Q: What is the target?

A: It is a helix-turn-helix transcriptional regulator from Flavobacteriales, possibly just one domain of it. The binder is a nanobody, and its site spans several helices and adjoining loops. Every structure and outcome here is a computed prediction, and none has been measured.

Q: The target sequence is: MVDKIDFQKALGRRIKDLRETKNVSQAELAALCNFEKSNMNRIESGKTCPSSYTLYKISTALEVKLSEVTSVIS

The starting nanobody is: QVQLQESGGGLVQPGGSLRLSCAASGSISSDNNMGWYRQVPGKERELVATITSLGITGFADSARGRFTISRGNAKNTVYLQMNNLKPEDTAVYYCWSRARLGRAPATWGQGTQVTVSS

Structure prediction before any mutation:
Amino acid sequence: MVDKIDFQKALGRRIKDLRETKNVSQAELAALCNFEKSNMNRIESGKTCPSSYTLYKISTALEVKLSEVTSVIS
Amino acid sequence: QVQLQESGGGLVQPGGSLRLSCAASGSISSDNNMGWYRQVPGKERELVATITSLGITGFADSARGRFTISRGNAKNTVYLQMNNLKPEDTAVYYCWSRARLGRAPATWGQGTQVTVSS
Repeated sequence: MVDKIDFQKALGRRIKDLRETKNVSQAELAALCNFEKSNMNRIESGKTCPSSYTLYKISTALEVKLSEVTSVIS
Repeated sequence: QVQLQESGGGLVQPGGSLRLSCAASGSISSDNNMGWYRQVPGKERELVATITSLGITGFADSARGRFTISRGNAKNTVYLQMNNLKPEDTAVYYCWSRARLGRAPATWGQGTQVTVSS
């Protein structure tokens, strides 16, 4: 079982990678999700664990499947 | 080659409204995201609004509730409706377009001046 801190870091890194692949800035993703930019930064840096609904909003904004966002174990 | 042309800027009194338009020339795929940034002299460009190829909209905190963004039916035109304008909205507004896939940099328009002054 992956530790919570390690999971948060992996999830944040995955979100950042997907966002950059989709050519979306951090400010733009935050705006699309109706988040403050500081909240988006905390998620991507692994300092918070987003809810499943937050992940759904991110996946919708990036136009990827939620499964792509949550695919963090390798 | 894609070029973006903004229009609709001008001088308006506080509390007034403006509608900015941006038309893309050339072949823009429906896969592009589009939106608006603004820049006050001496400061970096800041996001105002964005709209995805699927029509999902997003706004900076300073614009939320006062501005709306939409795309034309052919998805090569984007509009920014700005209501209840304030002096701090004074800036050059830039349209941008960025391919949703790949890593191509954004295409920027030349900008349109918006001035909110009594």

How do they meet?

A: Numbering runs sequentially along each chain, without an antibody scheme. The binder's CDR2 lies against target L32, T60 and E63, while CDR3 reaches K22, N23, E28 and E63. In the framework, Y37 hydrogen-bonds to target E28, L47 rests on A27 and E28, and R64 hydrogen-bonds to N34. Each trial is compared with the incumbent, the best design so far.

Q: Trial 1 is T57N in CDR2, where the threonine grazes target A31 and L32. What happens?

A: Predicted binding is about the same, so the incumbent stays. Asparagine only brushes L32, suggesting that this position contributes little.

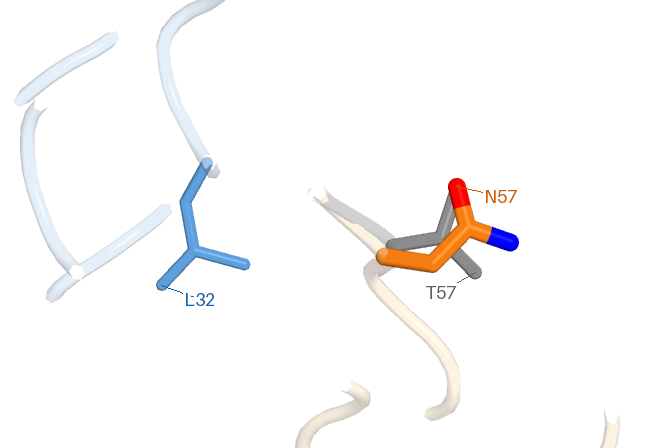
T57N beside target L32, with the old side chain gray, the new one orange and target residues blue. Here and below, any dashes link polar atoms that lie close in one sampled model; the text goes by what most predictions agree on, which may be fewer bonds.

Q: Trial 2 makes A99G in CDR3. The alanine lightly touches target K22 and N23.

A: The variant ties in silico and is set aside. Glycine keeps a faint contact with N23, so the lost methyl group probably does little.

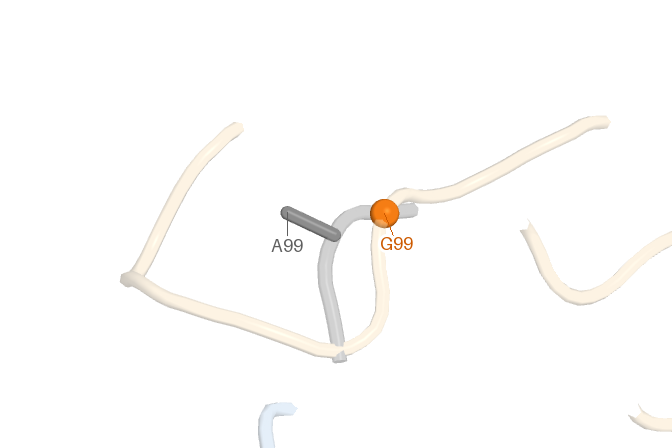
A99G, with no target residue near enough to be drawn.

Q: What about trial 3, W96M? This CDR3 tryptophan lies against target E28.

A: It outperforms in silico and becomes the incumbent. Methionine hardly reaches E28, so added contact does not explain the gain. A slimmer, flexible side chain may leave E28 more room to meet its polar partners.

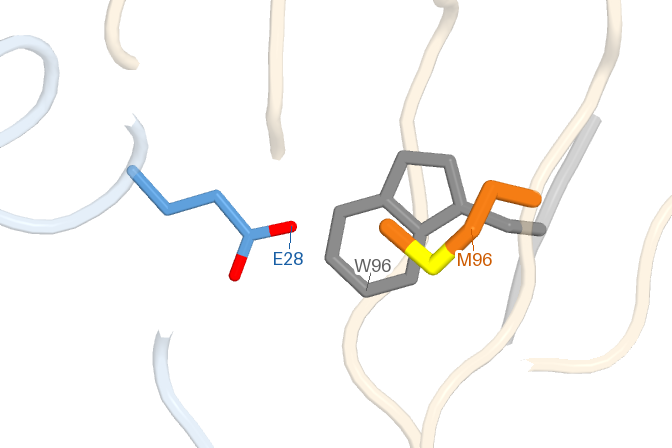
W96M next to target E28.

Q: Trial 4 is R100F in CDR3. The arginine forms a salt bridge with target E63 but sits near the positive K22.

A: Predicted binding holds level, and arginine stays. Phenylalanine nestles against target K22, V24, L62 and E63. Nonpolar contact and relief from repulsion plausibly offset the lost salt bridge.

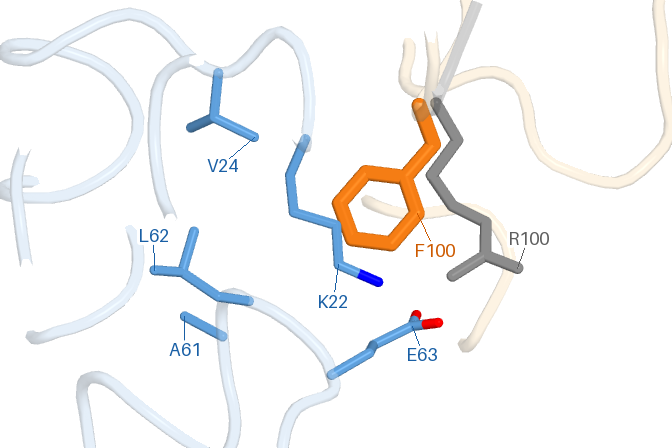
R100F among target K22, V24, A61, L62 and E63.

Q: Trial 5 is R98G. This CDR3 arginine rests on target N23, hydrogen-bonds to its backbone and forms a salt bridge with E28.

A: Predicted binding is far weaker, and the substitution is dropped. The variant cannot be placed reliably on the target. Glycine can supply neither the charge nor the side-chain hydrogen bond, so the arginine is probably an anchor.

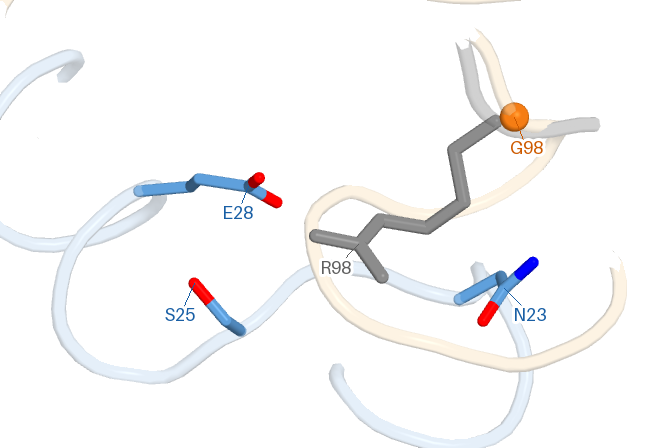
R98G laid onto the earlier design's pose, near target N23, S25 and E28.

Q: In trial 6, G58L replaces a CDR2 glycine that skims target A31 and L32. How does it fare?

A: It underperforms badly in silico, with no dependable pose, and glycine stays. The backbone here probably lies too close to the target helix to admit a leucine.

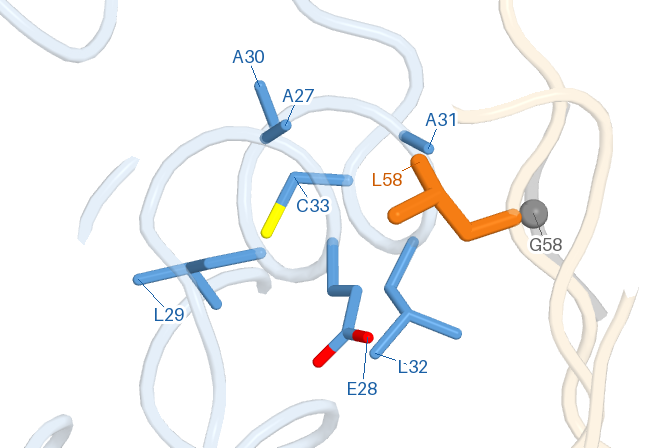
G58L laid onto the earlier design's pose, beside the target stretch from A27 to C33.

Q: Trial 7 changes its neighbor, F59I. The phenylalanine just reaches target A31.

A: The prediction hardly moves, leaving the incumbent in place. Isoleucine makes the same marginal contact, so the ring appears dispensable.

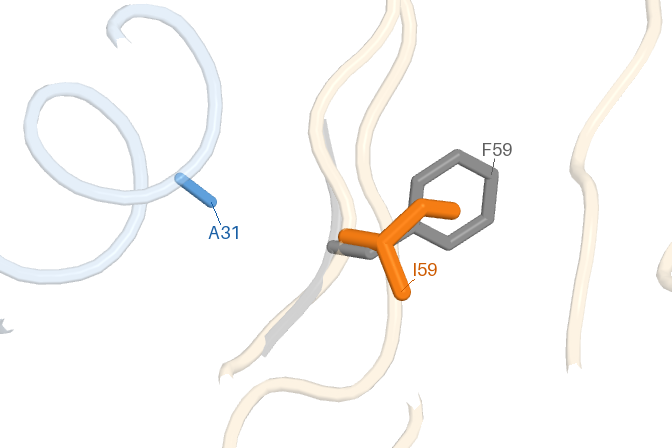
F59I near target A31.

Q: Trial 8 is I56R in CDR2, where isoleucine now has only glancing contact with target L32 and T60.

A: Predicted binding is stronger, and R56 joins M96 in the incumbent. Arginine lies more fully against T60. Its long, polar-tipped side chain may suit this edge of the site, near the acidic E63.

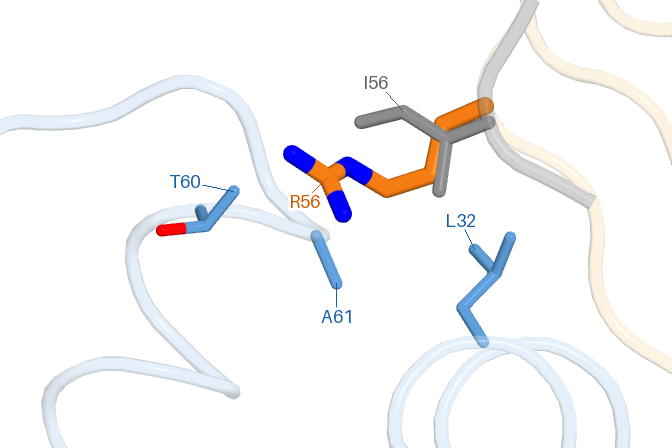
I56R with target L32, T60 and A61.

Q: Trial 9 combines L54Y, F59N and R100K. Binder L54 in CDR2 leans on target E63, F59 grazes A31, and R100 pairs with E63 near K22.

A: Together they match the incumbent in silico, and none is kept. Tyrosine adds a hydrogen bond to E63, asparagine still grazes A31, and lysine preserves the salt bridge. Binder R56 also gains hydrogen bonds to T60 and the L32 backbone. These extra bonds bring no net predicted benefit, and the individual effects cannot be separated.

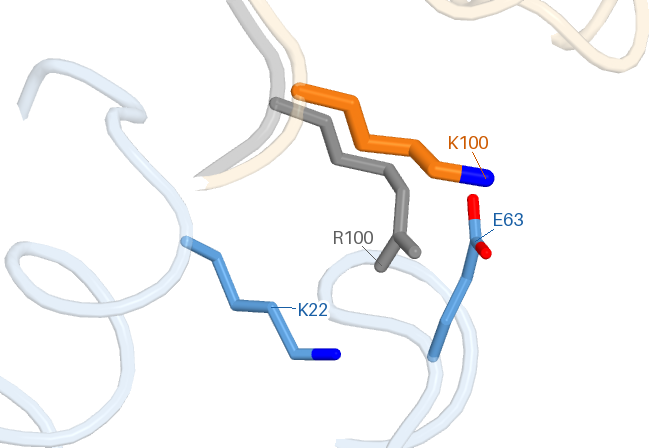
R100K with target K22 and E63.

Q: Trial 10 is R98W, replacing the arginine that engages target N23 and E28.

A: The variant falls far below the incumbent in silico and is discarded. No trustworthy pose emerges. Since glycine and tryptophan both fare so poorly, the position likely needs arginine's charge and hydrogen bonding, which bulk cannot replace.

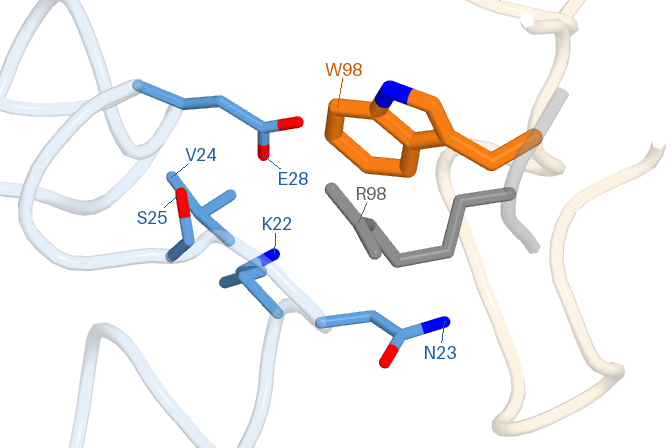
R98W near target K22, N23, V24, S25 and E28.

Q: Trial 11 reverses a charge with R100E. The arginine sits between target K22 and its salt-bridge partner E63.

A: Predicted binding is weaker, so arginine remains. Glutamate puts a negative charge near E63, and binder R56 loses its close contact with T60. Because uncharged phenylalanine is tolerated here, repulsion is a likelier cause than the missing salt bridge alone.

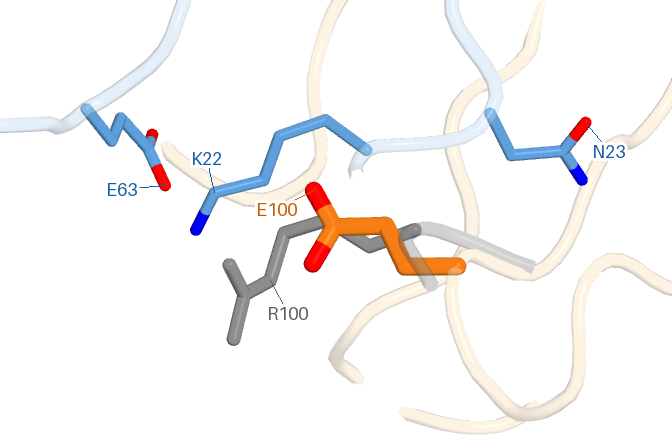
R100E near target K22, N23 and E63.

Q: Trial 12 is T50I. This CDR2 threonine sits against target E28 and L32.

A: The substitution outperforms in silico and is carried forward. Isoleucine touches the same residues. Exchanging a hydroxyl for more hydrocarbon probably gives a better match to L32 and the nonpolar stem of E28.

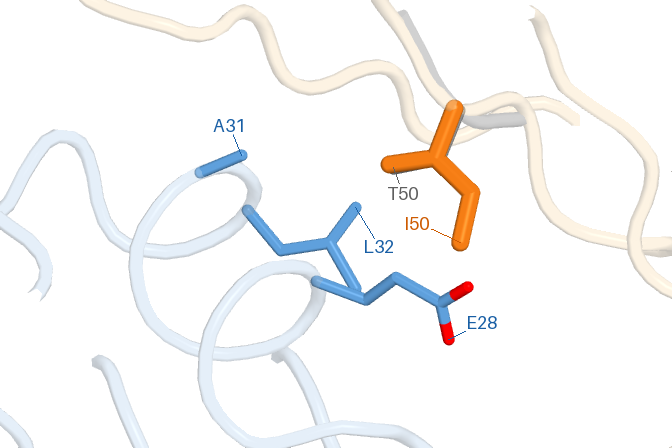
T50I against target E28, A31 and L32.

Q: Trial 13 repeats R100F, now with R56 and I50 present. The arginine still pairs with target E63 beside K22.

A: Predicted binding is essentially unchanged, and the incumbent stands. The ring again meets K22, V24, L62 and E63, apparently an even trade for the salt bridge.

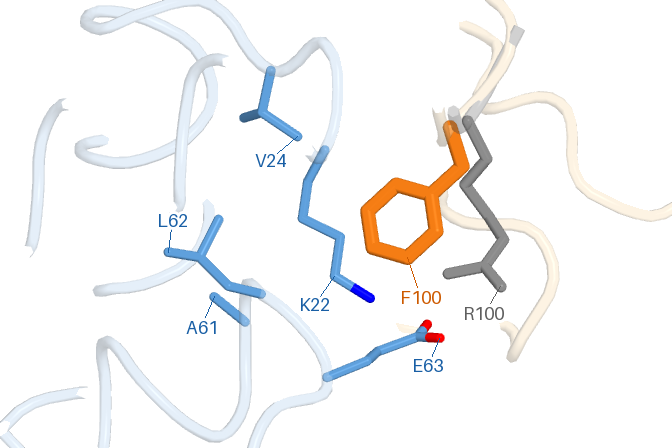
R100F with target K22, V24, A61, L62 and E63.

Q: Trial 14 groups L54V, R100F and G102T. Binder L54 and R100 contact target E63, while G102 in CDR3 skims E20, T21 and N23.

A: It is a draw in silico, so none is adopted. Valine still touches E63, and phenylalanine meets K22, V24 and E63. T102 forms a backbone hydrogen bond with N23, and binder L101 gains one with the K22 backbone. Any gains and losses are either small or cancel out.

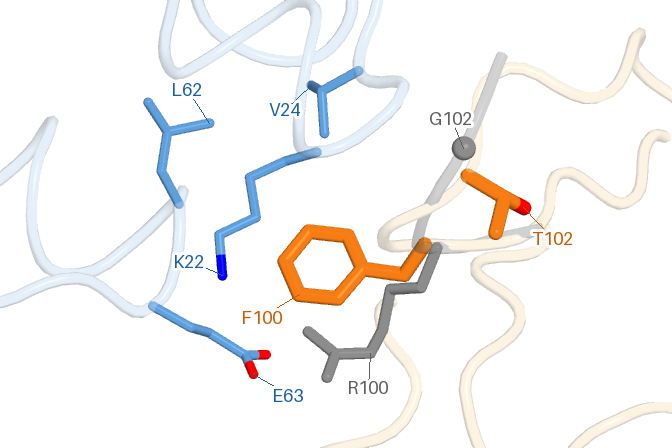
R100F and G102T with target K22, V24, L62 and E63.

Q: Trial 15 is L101D in CDR3, where leucine rests on target K22.

A: Predicted binding is neither stronger nor weaker, and leucine stays. Aspartate only brushes T21, K22 and N23, forming no salt bridge despite the nearby lysine.

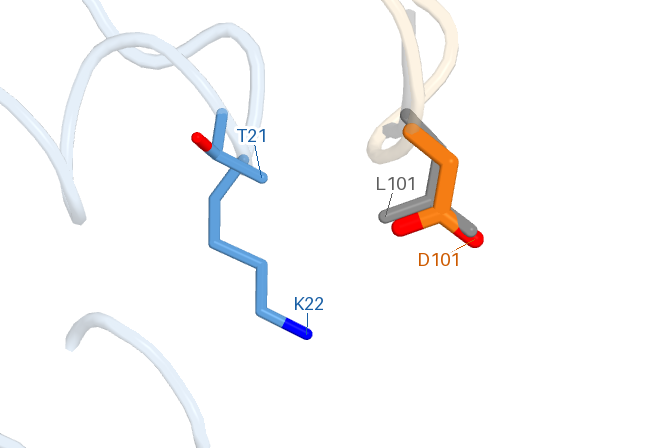
L101D beside target T21 and K22.

Q: Trial 16 is N33Y in CDR1. The asparagine makes slight contact with target V24.

A: It underperforms in silico and is not kept. Tyrosine presses on V24, binder D61 and R100 settle against target E36 and E63 respectively, and L54 loses its contact with E63. The large ring may shift the interface unfavorably, bringing the acidic D61 and E36 together.

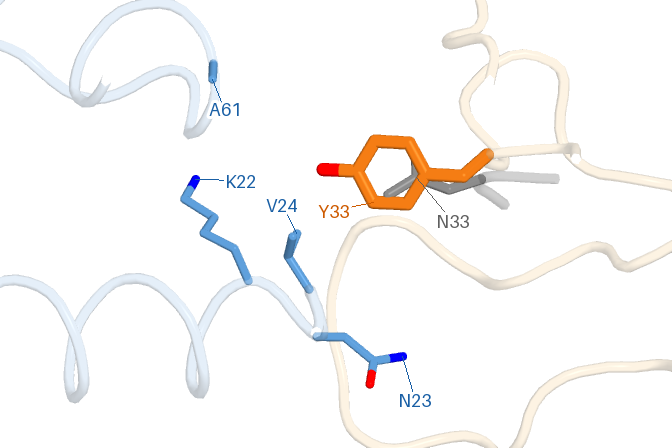
N33Y near target K22, N23, V24 and A61.

Q: Trial 17 is G58F, at the glycine that skims target A31 and L32.

A: Predicted binding is much weaker, so glycine is retained. As with leucine, the pose becomes uncertain, which again suggests there is no room for a large side chain.

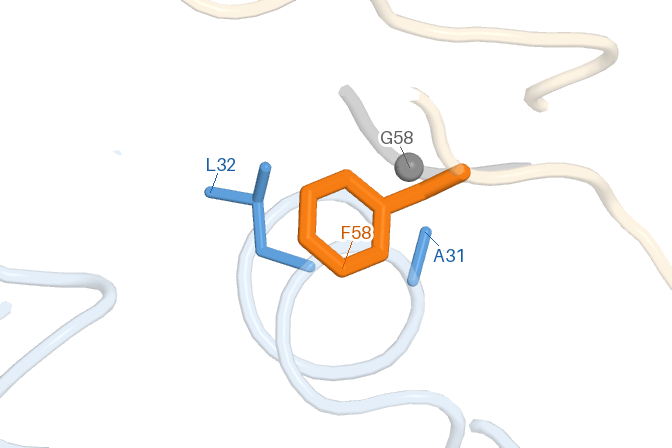
G58F beside target A31 and L32.

Q: Trial 18 combines A99I, R100F and L101D. Binder A99 now has a backbone hydrogen bond with target N23, R100 pairs with E63 near K22, and L101 rests on K22.

A: The combination outperforms in silico and becomes the incumbent. I99 keeps the backbone bond, and F100 meets K22, V24, L62 and E63. D101 lies against K22, forming both a salt bridge and a backbone-to-backbone hydrogen bond with it. R100F and L101D each make no difference alone, so they may cooperate, with the ring helping to position K22 for the aspartate. A99I is never tried alone, however, so the credit belongs to the group.

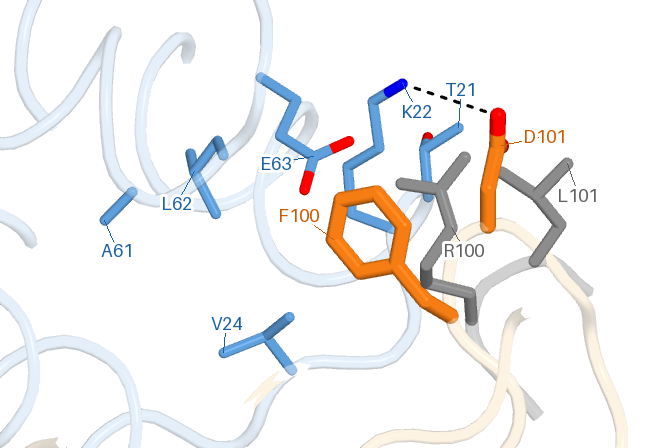
R100F and L101D with target T21, K22, V24, A61, L62 and E63.

Q: Which design is best overall?

A: The one from trial 18, carrying T50I, I56R, W96M, A99I, R100F and L101D. Its predicted binding is far stronger than the starting design's, and its interface is modelled with confidence. In it, binder R56 forms a salt bridge with target E63, the former partner of R100.

Its sequence is: QVQLQESGGGLVQPGGSLRLSCAASGSISSDNNMGWYRQVPGKERELVAIITSLGRTGFADSARGRFTISRGNAKNTVYLQMNNLKPEDTAVYYCMSRIFDGRAPATWGQGTQVTVSS

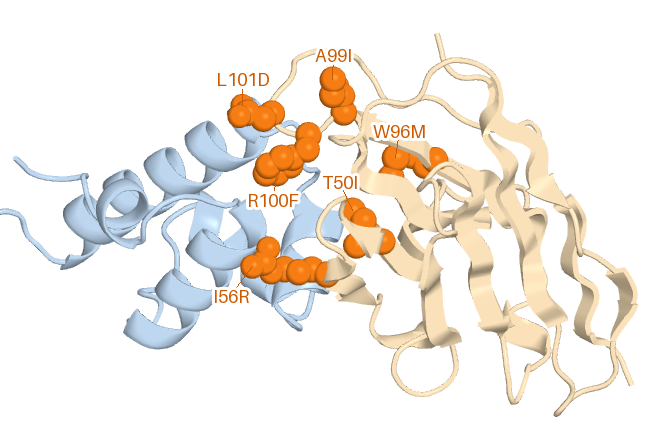
The whole final complex, with the target pale blue, the binder pale orange and side chains that differ from the start as orange spheres.

Q: What does this target want from a binder?

A: The predictions favor arginine at binder position 98, engaging target E28 and N23, and glycine at 58, against the helix bearing A31 and L32. They prefer nonpolar isoleucine at 50, methionine over tryptophan at 96, and arginine at 56 near T60 and E63. Around target K22, they favor I99, F100 and D101 as a set. Framework contacts from Y37, L47 and R64 persist, though no trial tests them, while positions 57 and 59 appear tolerant. The changes to avoid are removing R98, adding bulk at 58, placing a negative charge at 100 and putting tyrosine at 33.